Client: This site is mostly loops, with aromatic and aliphatic side chains scattered among charges and backbone groups. How does a binder cover the greasy parts while satisfying the polar ones? The target is a phosphodiester glycosidase domain-containing protein from Chitinophagaceae, possibly just one domain of it.

Target sequence: MMKRVPLLASLLLFLPLFGPAQKVVAQRCAPGAIRMYWKAPDGKPYATFERLLAKHPKLRFAMNGGMYSAELAPVGLYVEGGKRLRPMRHVNNPKVNFGIQPQGVFGIRSGKAFVEPARSYTAKGVTYATQSAPMLVLGGRRNGALPEGRRLVRNGVGLLPTGEVLLAISEEGVTFWEFADWFVKQGCSTALYMDGNVSEYYKAPHLPMAWFAVMITVE

Starting minibinder, 89 residues: MSDEEIIELLKELLEDIKGLGVPREEVEKILDIILEELKDEISEEQREKIKQIVLEQVDIDESADENAGYELVQALRVLAFRIRRARRR

The two are predicted to dock like this:
Amino acid sequence: MMKRVPLLASLLLFLPLFGPAQKVVAQRCAPGAIRMYWKAPDGKPYATFERLLAKHPKLRFAMNGGMYSAELAPVGLYVEGGKRLRPMRHVNNPKVNFGIQPQGVFGIRSGKAFVEPARSYTAKGVTYATQSAPMLVLGGRRNGALPEGRRLVRNGVGLLPTGEVLLAISEEGVTFWEFADWFVKQGCSTALYMDGNVSEYYKAPHLPMAWFAVMITVE
Amino acid sequence: MSDEEIIELLKELLEDIKGLGVPREEVEKILDIILEELKDEISEEQREKIKQIVLEQVDIDESADENAGYELVQALRVLAFRIRRARRR
């Protein structure tokens, strides 16, 4: 039986086709440690981790926080400091990632983290929010509407049973299915895809050159 | 990066998004914004060549919904990242 293969773990060492588990950079934190940033005080996007750190040098972690237009503006809902800066966008089109159902929102509401379908979003008490798509995990299970997709570096956010936030980015290319299943293995009840391909993170000493609209941070 | 390296990477990135439709006006807007951001890193000749290749190879779909150009934005951002990295050492 395949379950008895773990008893043969030493024999699996001769099967290089079964590489190690997917490598994911993960950062968990309490909801109170979450901030989101888009524009600097001068009204221009921070755009880079370097510019963000120049203003916020004590950040422990950052990653891109949603999809964005050529102008480096969030493509969907964005709330910062309790102010809605971009409206929610309803798109249902499986040919584009932002249109794969359900769309989702990650945010902080009344001091607690949420990761929920966009159709469930309510604005009362929200201090931070970013819309993306698709939801990766619903009810502790992979979203059945996910295509497999290409292997890309992908990032996302999950909600742990403890109420903690799990921020994650794959170190290598992963499919949507692999990435969603990773969040399931972590025990997330819900998880939301942020972006792929160009996704990056900051965690000292890792400080890549990359351009984003919204950045999700852990202070 | 050489002209040949830029063109080769661009074609590879556009092949990855083949079949995704984008309205022509959105393609032109995306190009104008991103290539203007690169104005100090690429020549006017390179700019026009990139525009030509994108307009020739991106699937035009005037009925595509808003945000349909997101994958093209990503492809051109990868290109821009590679050009800037090569320049900065």

Consultant: Let's compare each variant of the binder with the incumbent, the best design so far. All structures and binding changes here are computed, not measured.

Client: In the model, does Asp16Glu/Asp65Gln tighten or loosen the complex?

Consultant: It loosens the modelled complex, so the starting design stays. In binder helix 1, Asp16 forms a salt bridge with target Arg150, which Glu16 only grazes. Loop residue 65 trades a faint contact with target Asn93 for one with Val91. The binder shifts, losing contacts with target Lys95 and Val198, and neither substitution can be blamed alone.

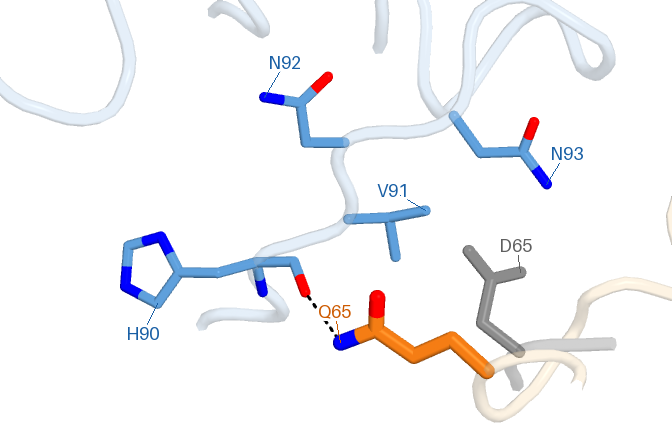
Asp65Gln near target Val91 and Asn93, with the old side chain gray, the new one orange and target residues blue. In every panel, a dashed line is a polar contact in that particular model; the description keeps to bonds found in a majority of the models.

Client: Is Tyr70Phe predicted to hold the target more tightly?

Consultant: Seemingly not; its predicted grip loosens. Tyr70, in binder helix 4, rests against target Met67 and hydrogen-bonds to Asp195. Phenylalanine keeps the ring without the hydroxyl, but the variant has no reliable placement, so its contacts are unknown.

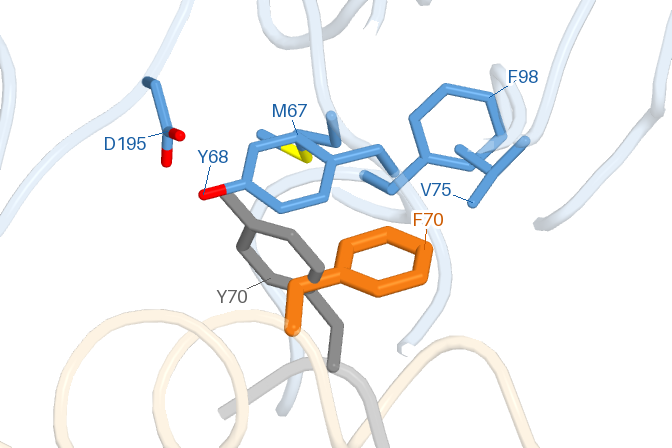
Tyr70Phe with target Met67 and Asp195.

Client: Does Asp65Tyr/Gln74Arg weaken or strengthen predicted binding?

Consultant: Neither; it's about steady, and the incumbent stays. In helix 4, Arg74 replaces a hydrogen bond to target Asp195 with a salt bridge and reaches Val198. Binder Tyr65 merely brushes target Val91. A new charge pair need not pay, since both charges must shed water.

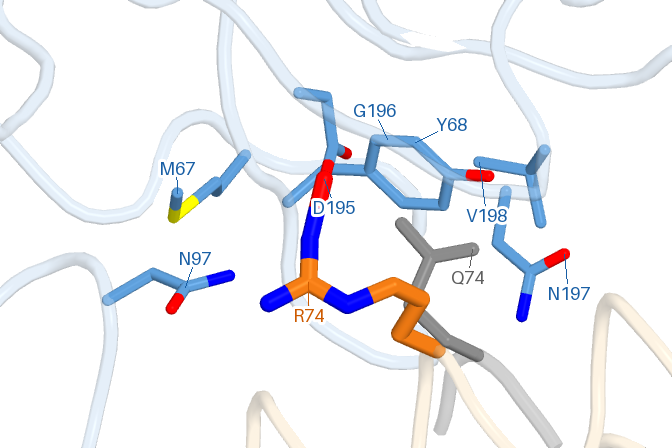
Gln74Arg with target Asp195 and Val198.

Client: Does Tyr70Phe/Glu71Lys tighten or loosen the modelled complex?

Consultant: It loosens it. Besides removing the hydroxyl, this reverses a helix 4 charge that lightly touches target Asn97. No dependable arrangement emerges, and since Tyr70Phe already fares worse alone, we learn little about the lysine.

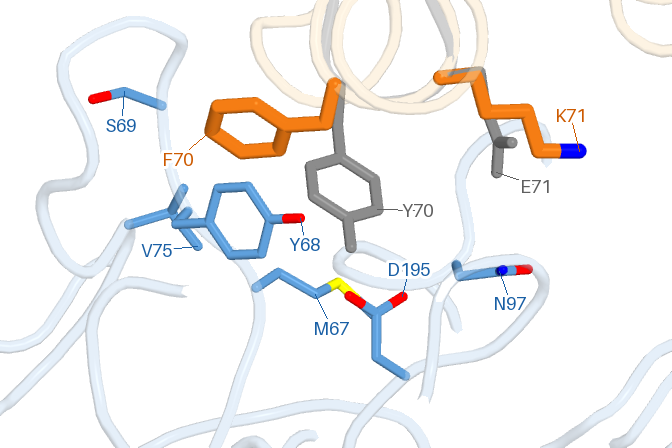
Tyr70Phe/Glu71Lys laid onto the earlier design's pose, with target Met67, Asn97 and Asp195.

Client: Is Leu20Glu/Ile33Lys expected to hold on more tightly?

Consultant: Seemingly not; its computed grip slackens. The binder's loop residue Leu20 lies against target Lys95, and its helix 2 residue Ile33 against target Ala70 and Glu71. The new charges look complementary, yet the binder cannot be placed with confidence. Perhaps nonpolar contact matters more at one or both positions.

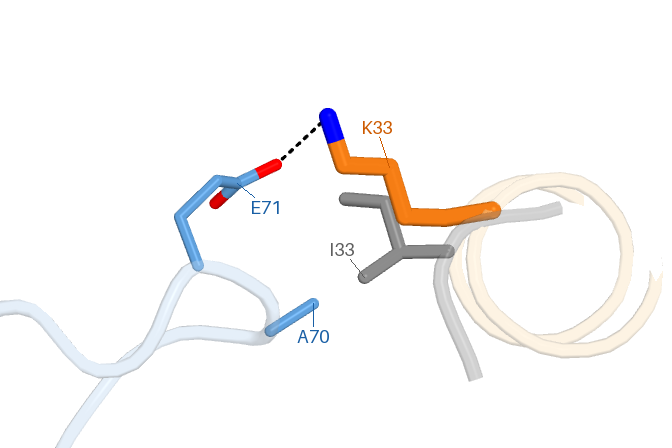
Ile33Lys with target Ala70 and Glu71.

Client: Does Tyr70Leu weaken or strengthen binding in the model?

Consultant: It strengthens predicted binding and becomes the incumbent. Leu70 gives up target Met67 and Asp195 to nestle against Val75 and Phe98, while binder Asn67 gains a hydrogen bond to target Arg89. So the hydroxyl is dispensable. A smaller, branched side chain plausibly fits this hydrophobic patch better than either ring.

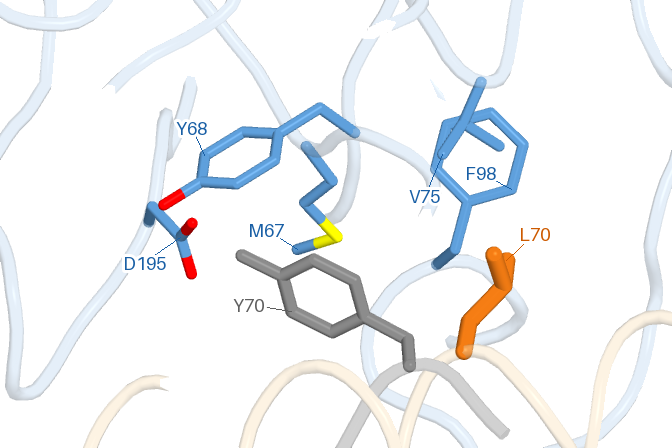
Tyr70Leu with target Met67, Val75, Phe98 and Asp195.

Client: With Leu70 carried forward, does Asp16Ala tighten or loosen the complex?

Consultant: Neither; the modelled complex is about as tight, so Asp16 stays. Alanine still touches target Arg150 but cannot form the salt bridge, suggesting that this bridge adds little net benefit.

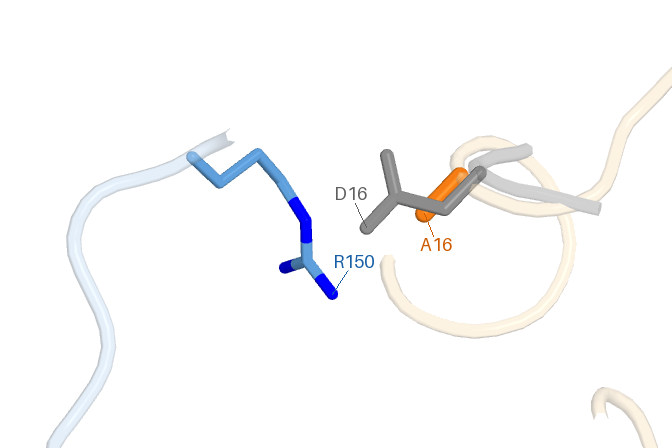
Asp16Ala beside target Arg150.

Client: Does the Gln74Asn variant hold on more tightly?

Consultant: Seemingly not; its predicted grip stays similar, and Gln74 remains. Glutamine hydrogen-bonds to target Asp195 and the Gly196 backbone, whereas the shorter amide leans on target Asn197. Those bonds appear replaceable.

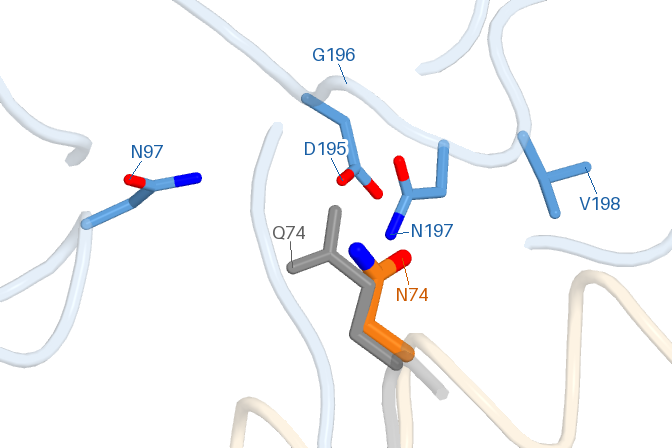
Gln74Asn with target Asp195, Gly196 and Asn197.

Client: Does Asp16Glu alone weaken or strengthen predicted binding?

Consultant: Neither; it's steady and isn't kept. The longer acid preserves the salt bridge to target Arg150. That hints that the earlier paired loss involves Asp65Gln, although the incumbent now differs.

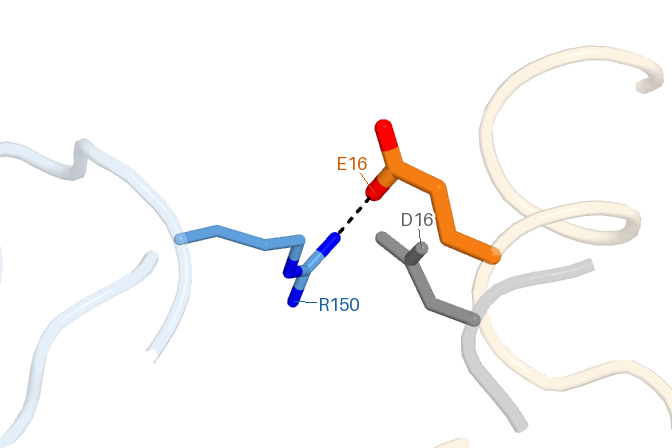
Asp16Glu beside target Arg150.

Client: In the model, does Arg88Leu tighten or loosen the complex?

Consultant: Neither appreciably, so the incumbent stands. Both side chains at this helix 4 position lie against target Met209, and leucine can presumably stand in for arginine's hydrocarbon stretch.

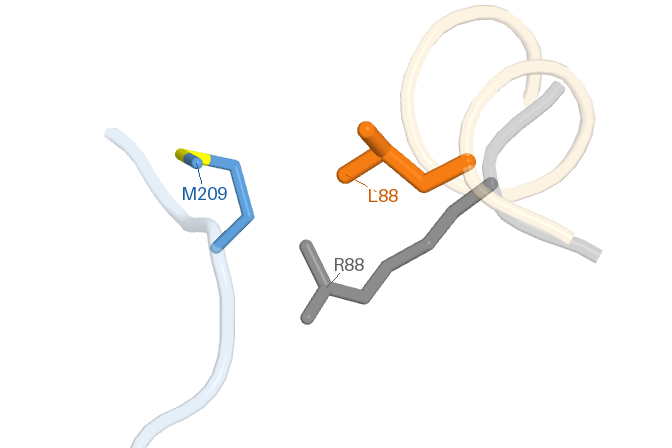
Arg88Leu beside target Met209.

Client: Does Arg84Ala hold the target more tightly?

Consultant: Seemingly yes, by a large predicted margin, making it the incumbent. Alanine keeps this helix 4 position's contact with target Trp211. Binder Asp65 gains a hydrogen bond to target Asn93, binder Gln74 meets target Asn197, and binder Phe81 exchanges target Glu200 for Phe212. Removing bulk may let the helix, with its large Phe81, settle better.

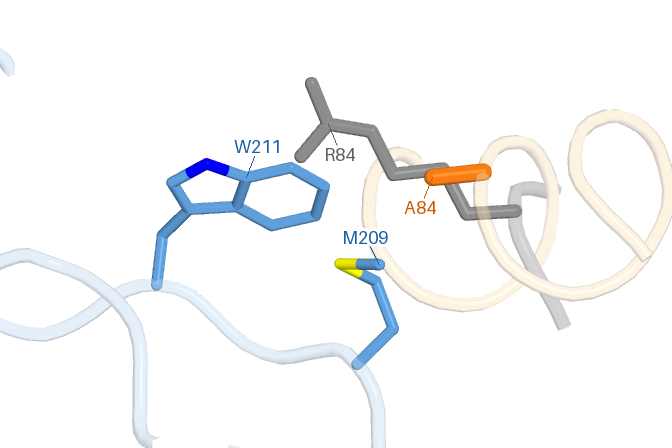
Arg84Ala with target Met209 and Trp211.

Client: On top of Leu70 and Ala84, does Asp16Trp/Ile33Asn weaken or strengthen binding?

Consultant: It weakens predicted binding. Trp16 loses the salt bridge but lies against target Arg150 and Leu152. Asn33 retains contact with target Ala70 and Glu71, adding a hydrogen bond to the latter. These contacts don't readily explain the loss. Both variants that make binder position 33 polar fare worse, but neither isolates it.

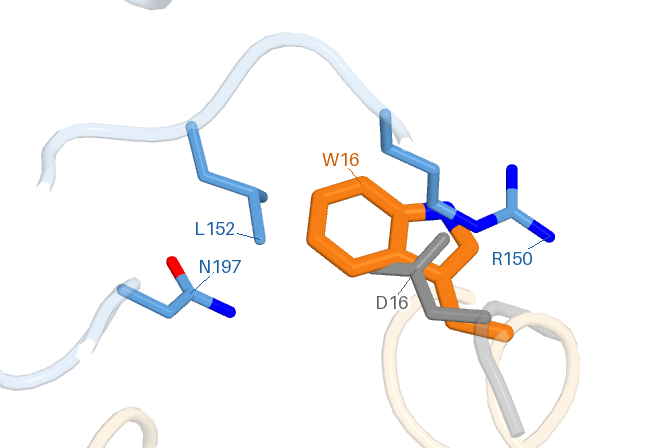
Asp16Trp with target Arg150 and Leu152.

Client: Does Ala84Pro tighten or loosen the modelled complex?

Consultant: It loosens it greatly. Pro84 loses target Trp211 and finds no lasting partner. The binder also loses Gln74's contact with target Asn197, Phe81's with target Phe212, and Arg85's salt bridge to target Glu200. Proline lacks the backbone hydrogen that a helix uses, so it probably distorts helix 4.

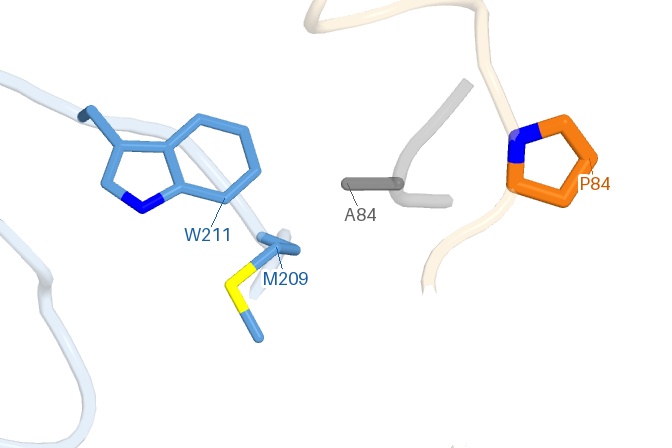
Ala84Pro with target Met209 and Trp211.

Client: Does Phe81Asn/Ala84Arg hold on more tightly?

Consultant: Seemingly yes; its predicted grip improves, and it becomes the incumbent. Binder Phe81 touches target Val198, Ala210, Trp211 and Phe212, whereas Asn81 rests on target Ala210 and hydrogen-bonds to the Trp211 backbone. The restored Arg84 lies along target Met209 and Trp211. Binder Glu37 and Arg77 gain target Trp211 and Leu72 respectively, while binder Gln74 leaves target Asn197.

Only Phe81Asn separates this design from the earlier Tyr70Leu incumbent, so asparagine is favored when Arg84 is present. A small amide may satisfy the loop's backbone while leaving arginine room.

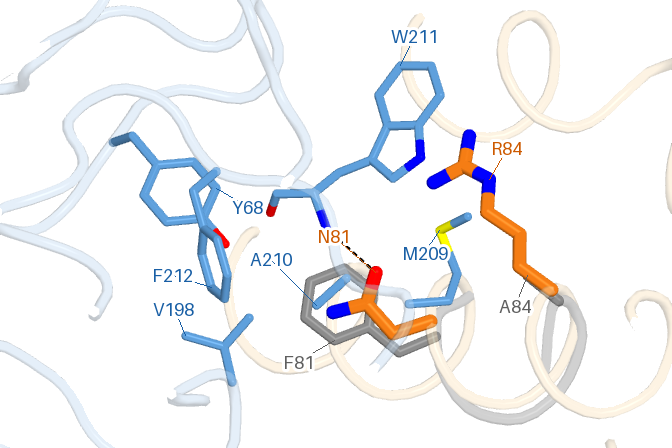
Phe81Asn/Ala84Arg with target Met209, Ala210, Trp211 and Phe212.

Client: Does Glu15Tyr weaken or strengthen that design's predicted binding?

Consultant: Neither; it's steady and isn't adopted. Both side chains at this helix 1 position only skim target Arg150, so the ring seems to have little to engage.

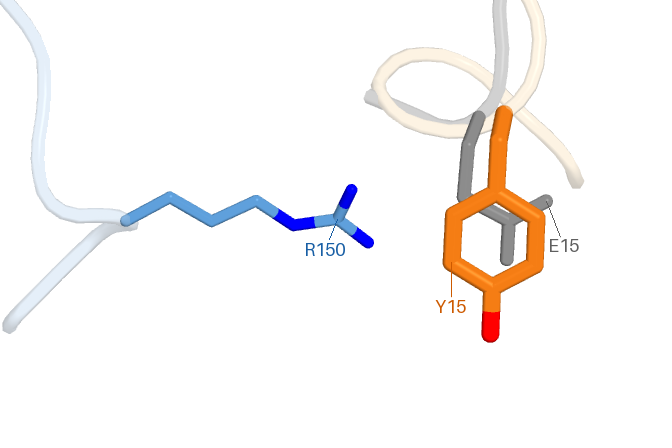
Glu15Tyr near target Arg150.

Client: Does Glu15Ser tighten or loosen the complex?

Consultant: Neither; modelled binding is essentially unchanged, and Glu15 stays. The glancing contact becomes a backbone hydrogen bond with target Arg150, which may simply replace a bond to water.

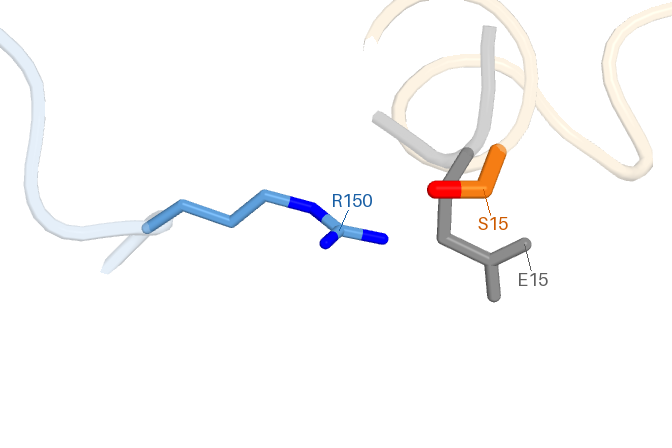
Glu15Ser near target Arg150.

Client: Does Glu71Lys alone give a tighter hold?

Consultant: Seemingly not; the predicted grip loosens. In the incumbent, binder Glu71 sits against target Asn97 and hydrogen-bonds to its backbone. Lysine cannot accept such a bond and only brushes target Lys95 and Val96. Binder Leu70 also loses target Phe98. These losses apparently outweigh new contacts from binder Leu20 and Ile30 to target Val96 and Ala70.

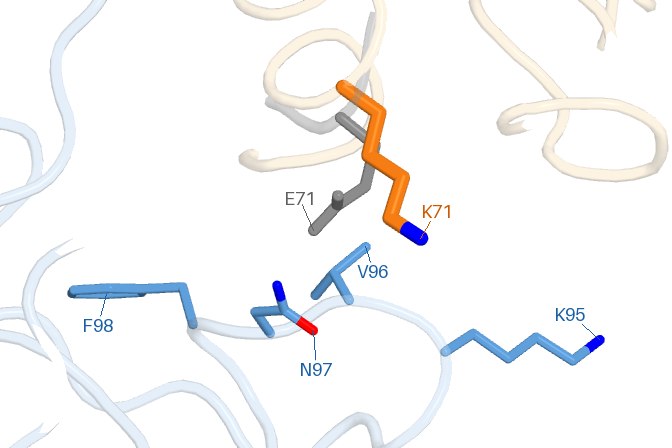
Glu71Lys with target Lys95, Val96, Asn97 and Phe98.

Client: Which design comes out best overall?

Consultant: Tyr70Leu/Phe81Asn, with position 84 back at its original arginine. It is predicted to bind far better than the start, and its interface is modelled with confidence.

Final sequence: MSDEEIIELLKELLEDIKGLGVPREEVEKILDIILEELKDEISEEQREKIKQIVLEQVDIDESADENAGLELVQALRVLANRIRRARRR

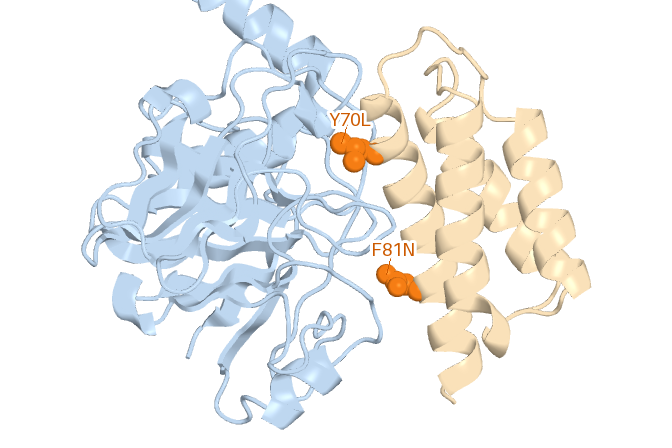
The final complex, with the target pale blue, the binder pale orange and the Tyr70Leu/Phe81Asn side chains as orange spheres.

Client: So what does this target want from a binder?

Consultant: The predictions favor an interface carried by binder helix 4: leucine at 70 for target Val75 and Phe98, a hydrogen-bond acceptor such as glutamate at 71 for the target's Asn97 backbone, and a small amide at 81 for its Trp211 backbone. Binder positions 81 and 84 are best considered together. Alanine at 84 beats arginine beside Phe81, arginine does well beside Asn81, and Asn81 with Ala84 is untested.

Binder Val73, Arg77, Val78 and Arg85 also line the interface, though none is varied. Nonpolar Leu20 and Ile33 look worth keeping, on evidence from paired substitutions only, while positions 15, 16, 74 and 88 tolerate the single substitutions tried. The predictions argue against phenylalanine at 70, lysine at 71 and, most strongly, proline at 84.